A tyrosine on a helix of the target, a DUF2493 domain-containing protein from Actinomycetes, offers a binder both an aromatic face and a hydroxyl group. Histidines, tryptophans and a small charged patch share the site.

Target sequence: MTQPYRILVTGSRDWPDMDRLYAVLATAVYQHLPAVIVHGACPNGADAQAAWWIRMHGKTLGVTEERHPANWRPGGQLDRAAGFRRNAEMVNLGADICHAFIHNGSRGATHTADLAEKAGIPVHRWTT

Starting minibinder, 63 residues: MLSRKDELKMVDEMLVAFGKTKKALKKVSDNDSLGEKEKREEGEKVLEKFFKVLDKIAFKLMN

This is the structural model for those sequences.
Amino acid sequence: MTQPYRILVTGSRDWPDMDRLYAVLATAVYQHLPAVIVHGACPNGADAQAAWWIRMHGKTLGVTEERHPANWRPGGQLDRAAGFRRNAEMVNLGADICHAFIHNGSRGATHTADLAEKAGIPVHRWTT
Amino acid sequence: MLSRKDELKMVDEMLVAFGKTKKALKKVSDNDSLGEKEKREEGEKVLEKFFKVLDKIAFKLMN
Repeated sequence: MTQPYRILVTGSRDWPDMDRLYAVLATAVYQHLPAVIVHGACPNGADAQAAWWIRMHGKTLGVTEERHPANWRPGGQLDRAAGFRRNAEMVNLGADICHAFIHNGSRGATHTADLAEKAGIPVHRWTT
Repeated sequence: MLSRKDELKMVDEMLVAFGKTKKALKKVSDNDSLGEKEKREEGEKVLEKFFKVLDKIAFKLMN
């Protein structure tokens, strides 16, 4: 019915081409409003760029965000696999499309894009 | 949903619009005759114009 279009964003923590990421997001949301951008809430890279874009433009465009931060210390100690588990959880919630921003073959972004593809989510990859 | 070809074309047009907007915002930021409030107000006008350009790009490619 009127569920927001779910755009899964995954990407490298060092994604360098902010302008392309913003252009891709604008293109995606103009096709399908209202929209929600789902991302891992990393403080750097593609997640941070998407979050900033939504904060600056989301009200005007009818776009919200759904944040999925990793639990890096589930028993009080650092768990270096938490990011991969968070990414799998995001994919399992489902999305209408995945936009993956992969710099230098980033393992995390590549893994999430591959999981989304296996789950039957259309995946559009953007590489640098 | 646009075809991949049309998606790429729309992304390219959005990139051009964003580049022009970044230049305009930099001119506002670099304008030392403006106080902080004036810079914010001028920047908002630049962004309003940007969204109008995005609307035109979207209308063109989706129609």

That tyrosine, Tyr30, meets the binder's second helix. The binder's first helix runs along target residues Asp19 to Thr27 and reaches a strand carrying His124 and Trp126. All structures and outcomes here are computed predictions, untested by experiment. Each mutant is made from, and compared with, the best design so far, called the reference.

## Mutant 1

What happens when E7L puts leucine in the binder's first helix?

It is predicted to bind far worse. Binder Glu7 hydrogen-bonds to target His124 and rests against Trp126, whereas the mutant cannot be placed reliably. Leucine cannot make that side-chain bond, a likely reason for the loss.

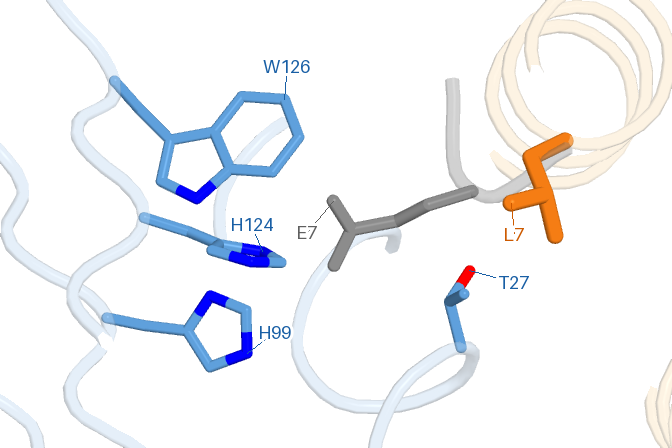
E7L overlaid on the reference pose, with the old side chain gray, the new one orange, and target residues including His124 and Trp126 blue. In every panel, a dashed line is a polar contact in that particular model; a bond that most other predictions lack is treated as absent in the text.

## Mutant 2

How does F18R, farther along that helix, fare?

The calculation disfavors it. Binder Phe18 lies against target Tyr22, and a flexible, charged arginine probably replaces this contact between rings poorly. The mutant's own contacts are uncertain.

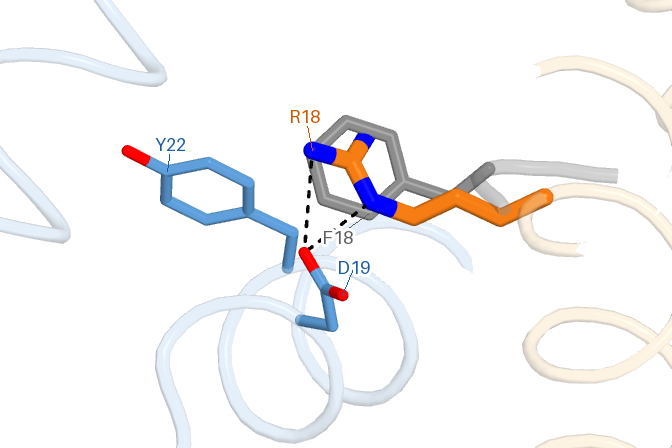
F18R beside target Asp19 and Tyr22.

## Mutant 3

What does reversing a charge with E7R do?

It is expected to reduce affinity sharply. No dependable binding arrangement emerges. Arginine is longer than glutamate and donates hydrogen bonds where glutamate accepts them, so it may be a poor partner for target His124.

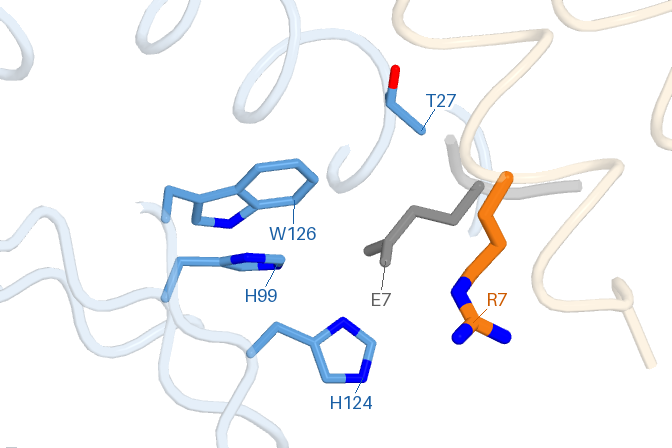
E7R overlaid on the reference pose near target His99, His124 and Trp126.

## Mutant 4

How do E7Q, L15F and F18L act together?

They are computed to be highly unfavorable, and the binder's placement is unresolved. Glutamine removes the charge beside target His124, phenylalanine adds bulk at Asp19 and Ala23, and leucine takes away the ring that met Tyr22. Their effects cannot be separated.

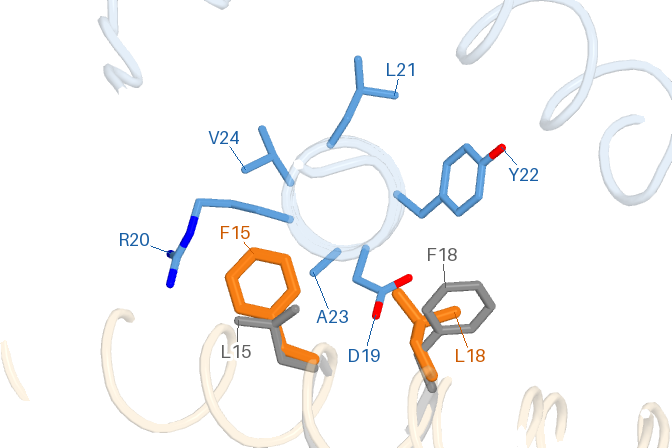
L15F and F18L overlaid on the reference pose near target Asp19, Tyr22 and Ala23.

## Mutant 5

What follows from V11F, M14N and L15K?

The mutant is predicted to bind worse. Binder Val11, Met14 and Leu15 form a nonpolar ridge around target Ala23. A larger ring might crowd this surface, and polar groups are costly to bury, but no reliable model shows which matters.

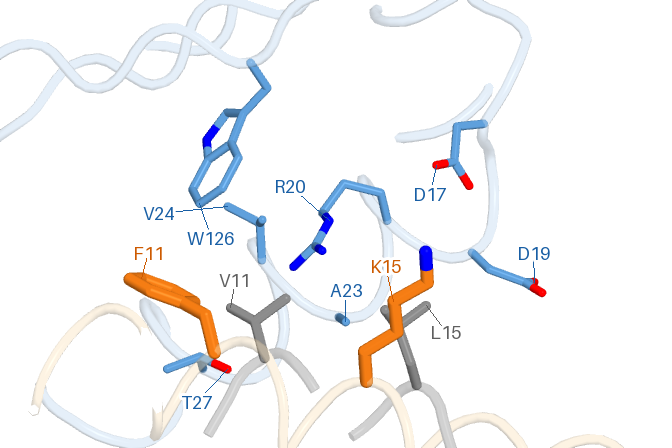
V11F and L15K facing target Asp19, Ala23, Val24 and Trp126.

## Mutant 6

What about V11T and A58R, one in each helix?

The pair is computed to be unfavorable. Threonine adds a hydroxyl where valine touched target Ala23, Val24, Thr27 and Trp126, while arginine replaces a small side chain against Tyr30. Either could disturb nonpolar packing, though the new contacts are unknown.

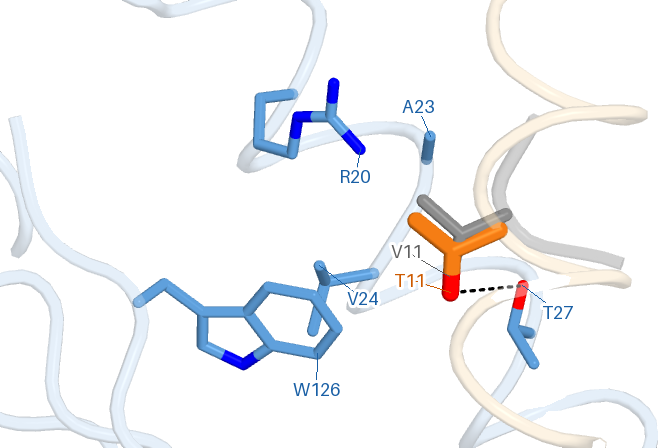
V11T among target Ala23, Val24, Thr27 and Trp126.

## Mutant 7

What is the effect of E7I with K22Y?

The calculation strongly disfavors it and finds no convincing placement. The substitutions remove the groups that hydrogen-bonded to target His124 and formed a salt bridge with target Asp19. Losing binder Glu7 may be enough to explain this, so K22Y remains hard to judge.

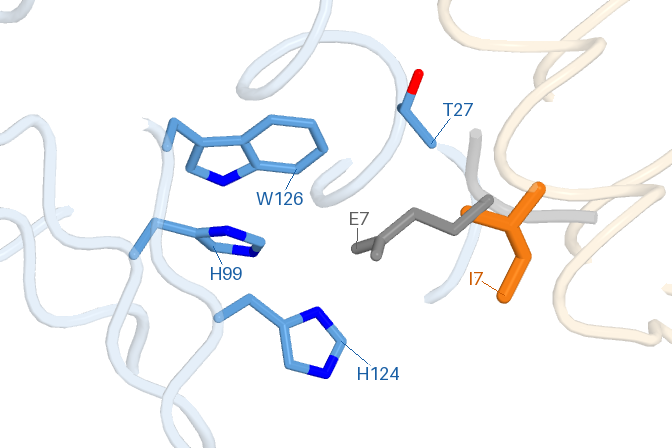
E7I overlaid on the reference pose near target Thr27, His124 and Trp126.

## Mutant 8

How does lengthening an acidic side chain with D55E affect binding?

Predicted affinity is about the same, and the reference stays. Binder Asp55 hydrogen-bonds to target Tyr30, whereas glutamate simply rests against it, and binder Met62 loses touch with that ring. The hydrogen bond appears dispensable.

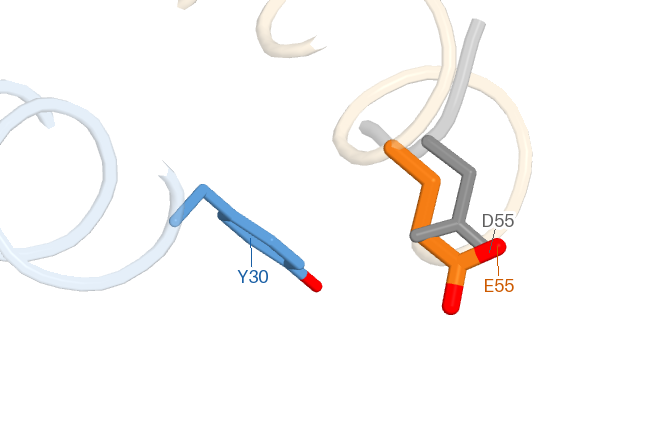
D55E beside target Tyr30.

## Mutant 9

What does adding a hydroxyl through F51Y do?

It is expected to enhance affinity greatly, and this mutant becomes the reference. The ring, on the binder's second helix, still lies against target His57, Thr60 and Leu61, and now also hydrogen-bonds to His57. Gaining a polar partner without sacrificing packing probably explains the benefit.

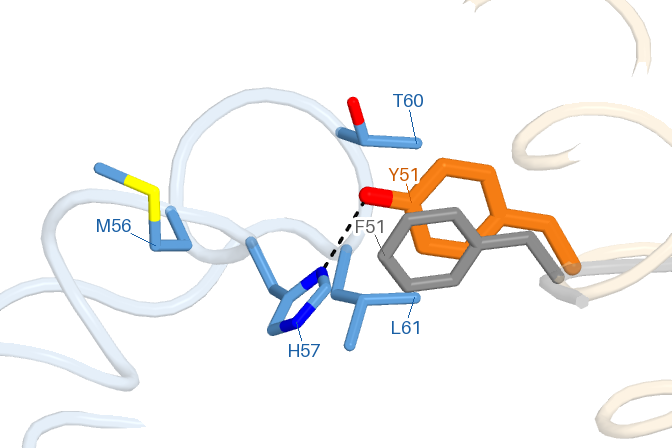
F51Y against target His57, Thr60 and Leu61.

## Mutant 10

What happens with the smaller residues of L15V and L54G?

The mutant is predicted to bind far worse. Binder Leu15 touched target Asp19, Arg20 and Ala23, and binder Leu54 leaned on Tyr30. Valine has less reach and glycine no side chain, so lost packing is plausible, although the mutant's position is uncertain.

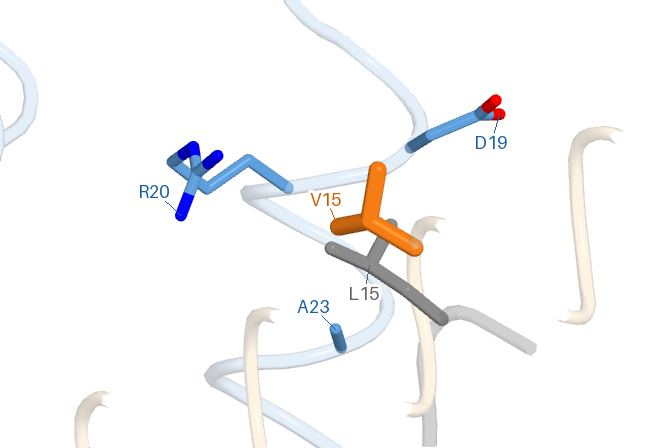
L15V near target Asp19, Arg20 and Ala23.

## Mutant 11

How do E7R, D12N and M14V compare with the reference?

They are computed to be very unfavorable, with no trustworthy complex. Asparagine removes a charge that grazed target Arg20, and valine shortens the side chain over Ala23 and Ala26. E7R, facing target His124, was strongly disfavored alone and could account for the result.

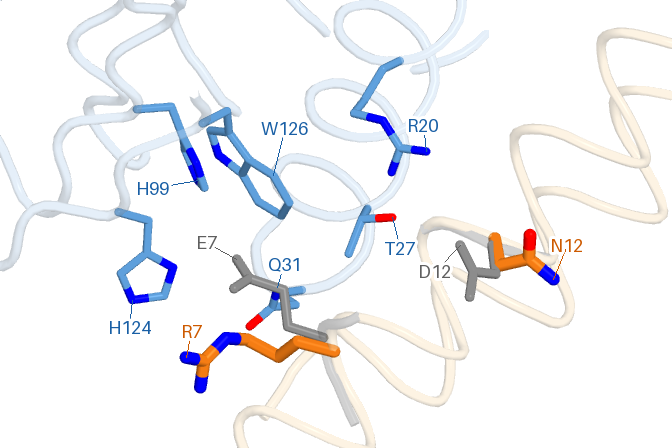
E7R and D12N overlaid on the reference pose near target Arg20, His124 and Trp126.

## Mutant 12

What results from E7Q, L54F and A58M?

The combination is expected to reduce affinity greatly. Both second-helix substitutions add bulk against target Tyr30, while glutamine neutralizes the partner of target His124. Crowding or the missing charge could be responsible, but the modelled arrangement is too uncertain to tell.

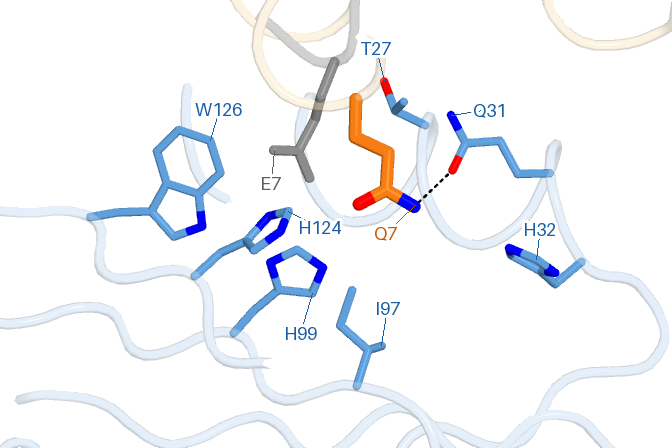
E7Q near target His99, His124 and Trp126.

## Mutant 13

What does L54G do alone?

It is strongly disfavored by the calculation, even with binder Leu15 intact. Glycine removes the side chain that covered target Tyr30, and no clear binding mode remains. Glycine also tends to loosen helices, so both packing and folding may suffer.

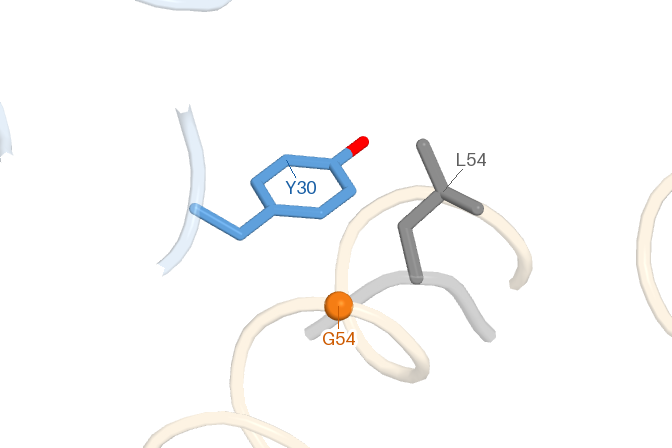
L54G opposite target Tyr30.

## Mutant 14

How does a mutant carrying V11M, M14W and Y51Q fare?

It is predicted to bind much worse, and its contacts are unresolved. Glutamine gives up the ring that met target His57, Thr60 and Leu61, while methionine and tryptophan need more room near target Ala23. Any of these could contribute.

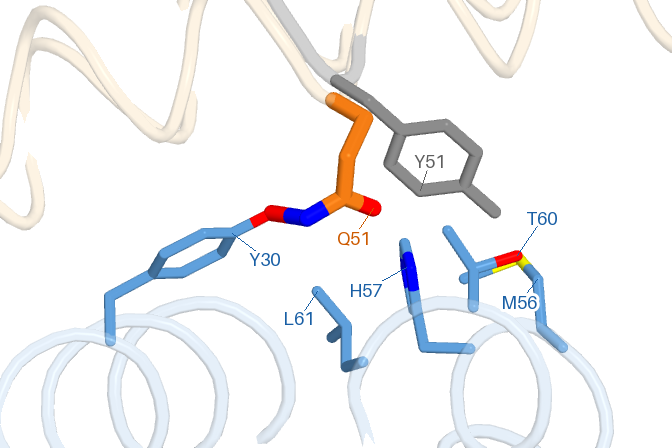
Y51Q near target His57, Thr60 and Leu61.

## Mutant 15

What comes of pairing F18Y with F50L?

The calculation favors the pair, which is carried into the reference. Binder Tyr18 keeps the contact with target Tyr22, reaches Ala23 and His57, and hydrogen-bonds to Trp53 and His57. Binder Leu50 only brushes His57, where Phe50 had pressed against it. The smaller residue may make room for the tyrosine, but neither substitution is isolated.

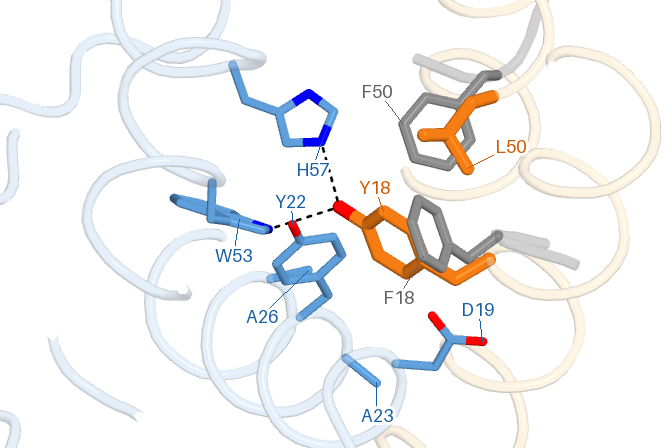
F18Y and F50L around target Tyr22, Trp53 and His57.

## Mutant 16

What is the effect of L15A with A58T?

It is computed to be roughly neutral, so the reference stays. Binder Ala15 only skims target Asp19 and Arg20, which leucine had covered, but binder Tyr18 gains contact with Asp19, perhaps compensating. Threonine meets target Tyr30 as alanine did, although binder Met14 and Met62 lose contact with it.

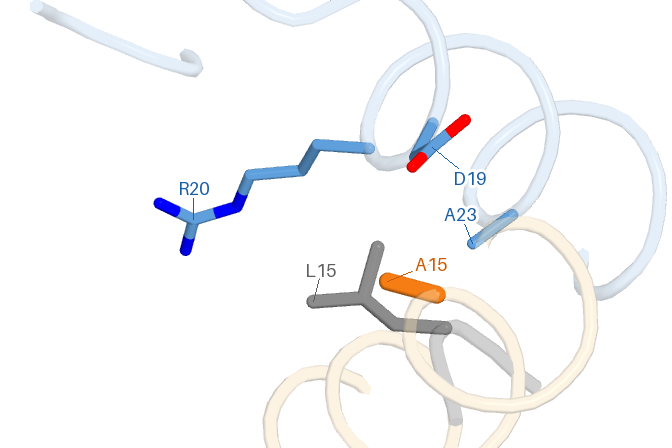
L15A near target Asp19, Arg20 and Ala23.

## Mutant 17

And what does L15A do by itself?

Expected affinity hardly changes, and the reference is kept. As alanine draws back, binder Val11 picks up target Arg20 and Ala23, and binder Tyr18 reaches Asp19. Contacts with target Thr27 and Leu61 are lost elsewhere, so gains and losses may balance.

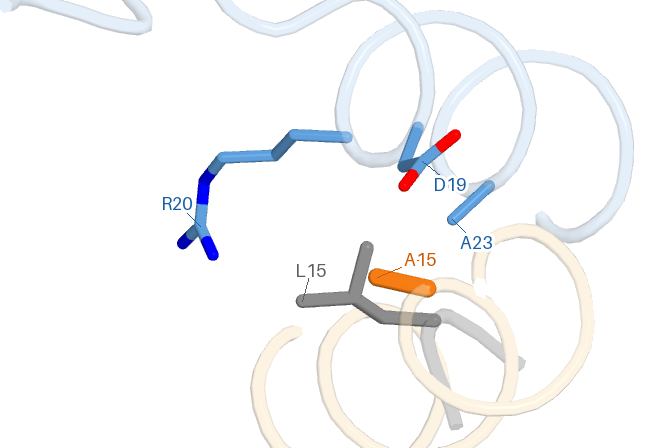
L15A facing target Asp19, Arg20 and Ala23.

## Mutant 18

How does exchanging basic residues through K22R turn out?

The mutant is predicted to bind about as well as the reference, which stands. Arginine preserves lysine's salt bridge with target Asp19, suggesting that either positive group serves.

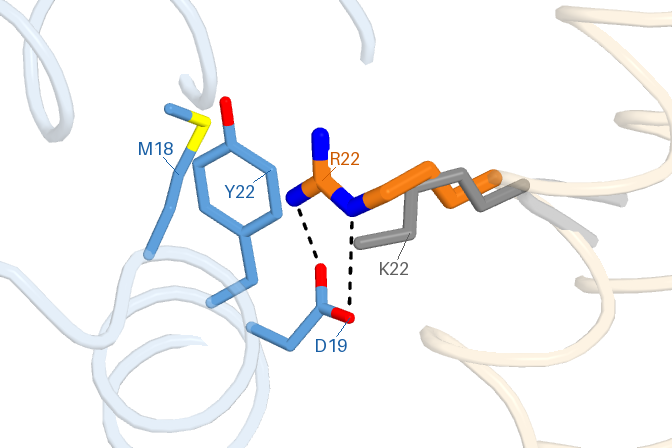
K22R beside target Met18, Asp19 and Tyr22.

## Mutant 19

What happens when L15A, Y18F and K22R are combined?

They are expected to enhance affinity, and the mutant becomes the reference. Binder Phe18 gives up tyrosine's hydrogen bonds but nestles among target Tyr22, Ala23, Ala26, Trp53 and His57. Binder Arg22 keeps the salt bridge and adds contact with target Met18, while binder Ala15 touches the target only lightly.

Broader packing may outweigh the lost hydrogen bonds, including those from binder Leu2 and Arg4. L15A and K22R were each neutral alone, but Y18F was never tried alone, so the credit belongs to the combination.

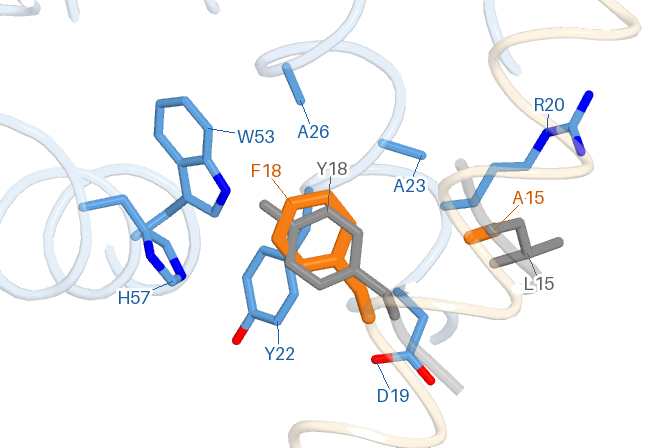
Y18F and L15A near target Asp19, Tyr22, Trp53 and His57.

## What the predictions favor

Mutant 19 is the best design overall. It differs from the start by L15A, K22R, F50L and F51Y, and is predicted to bind far better, with a confidently modelled interface.

Its sequence: MLSRKDELKMVDEMAVAFGKTRKALKKVSDNDSLGEKEKREEGEKVLEKLYKVLDKIAFKLMN

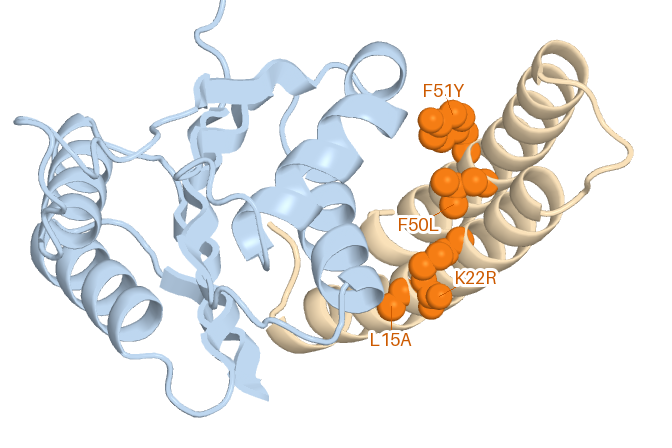
The whole final complex, with the target pale blue, the binder pale orange and side chains that differ from the start as orange spheres.

The clearest predicted preferences are for glutamate at binder position 7 to hydrogen-bond with target His124, tyrosine at 51 to pack and hydrogen-bond at target His57, and leucine at 54 to cover target Tyr30. Binder position 18 suits an aromatic ring beside target Tyr22, with phenylalanine in the best design accompanied by leucine at 50.

Binder Val11 and Met14 supply nonpolar contact along the target helix, although they were only varied alongside other substitutions. Lysine or arginine at binder position 22 can pair with target Asp19. There is room for alanine at 15, glutamate at 55 and, at least together with L15A, threonine at 58.

The predictions argue against nonpolar or positive residues at binder position 7, arginine at 18 and glycine at 54. They also disfavor the combinations that put glutamine at 7 or bulkier or more polar residues at 11 and 14.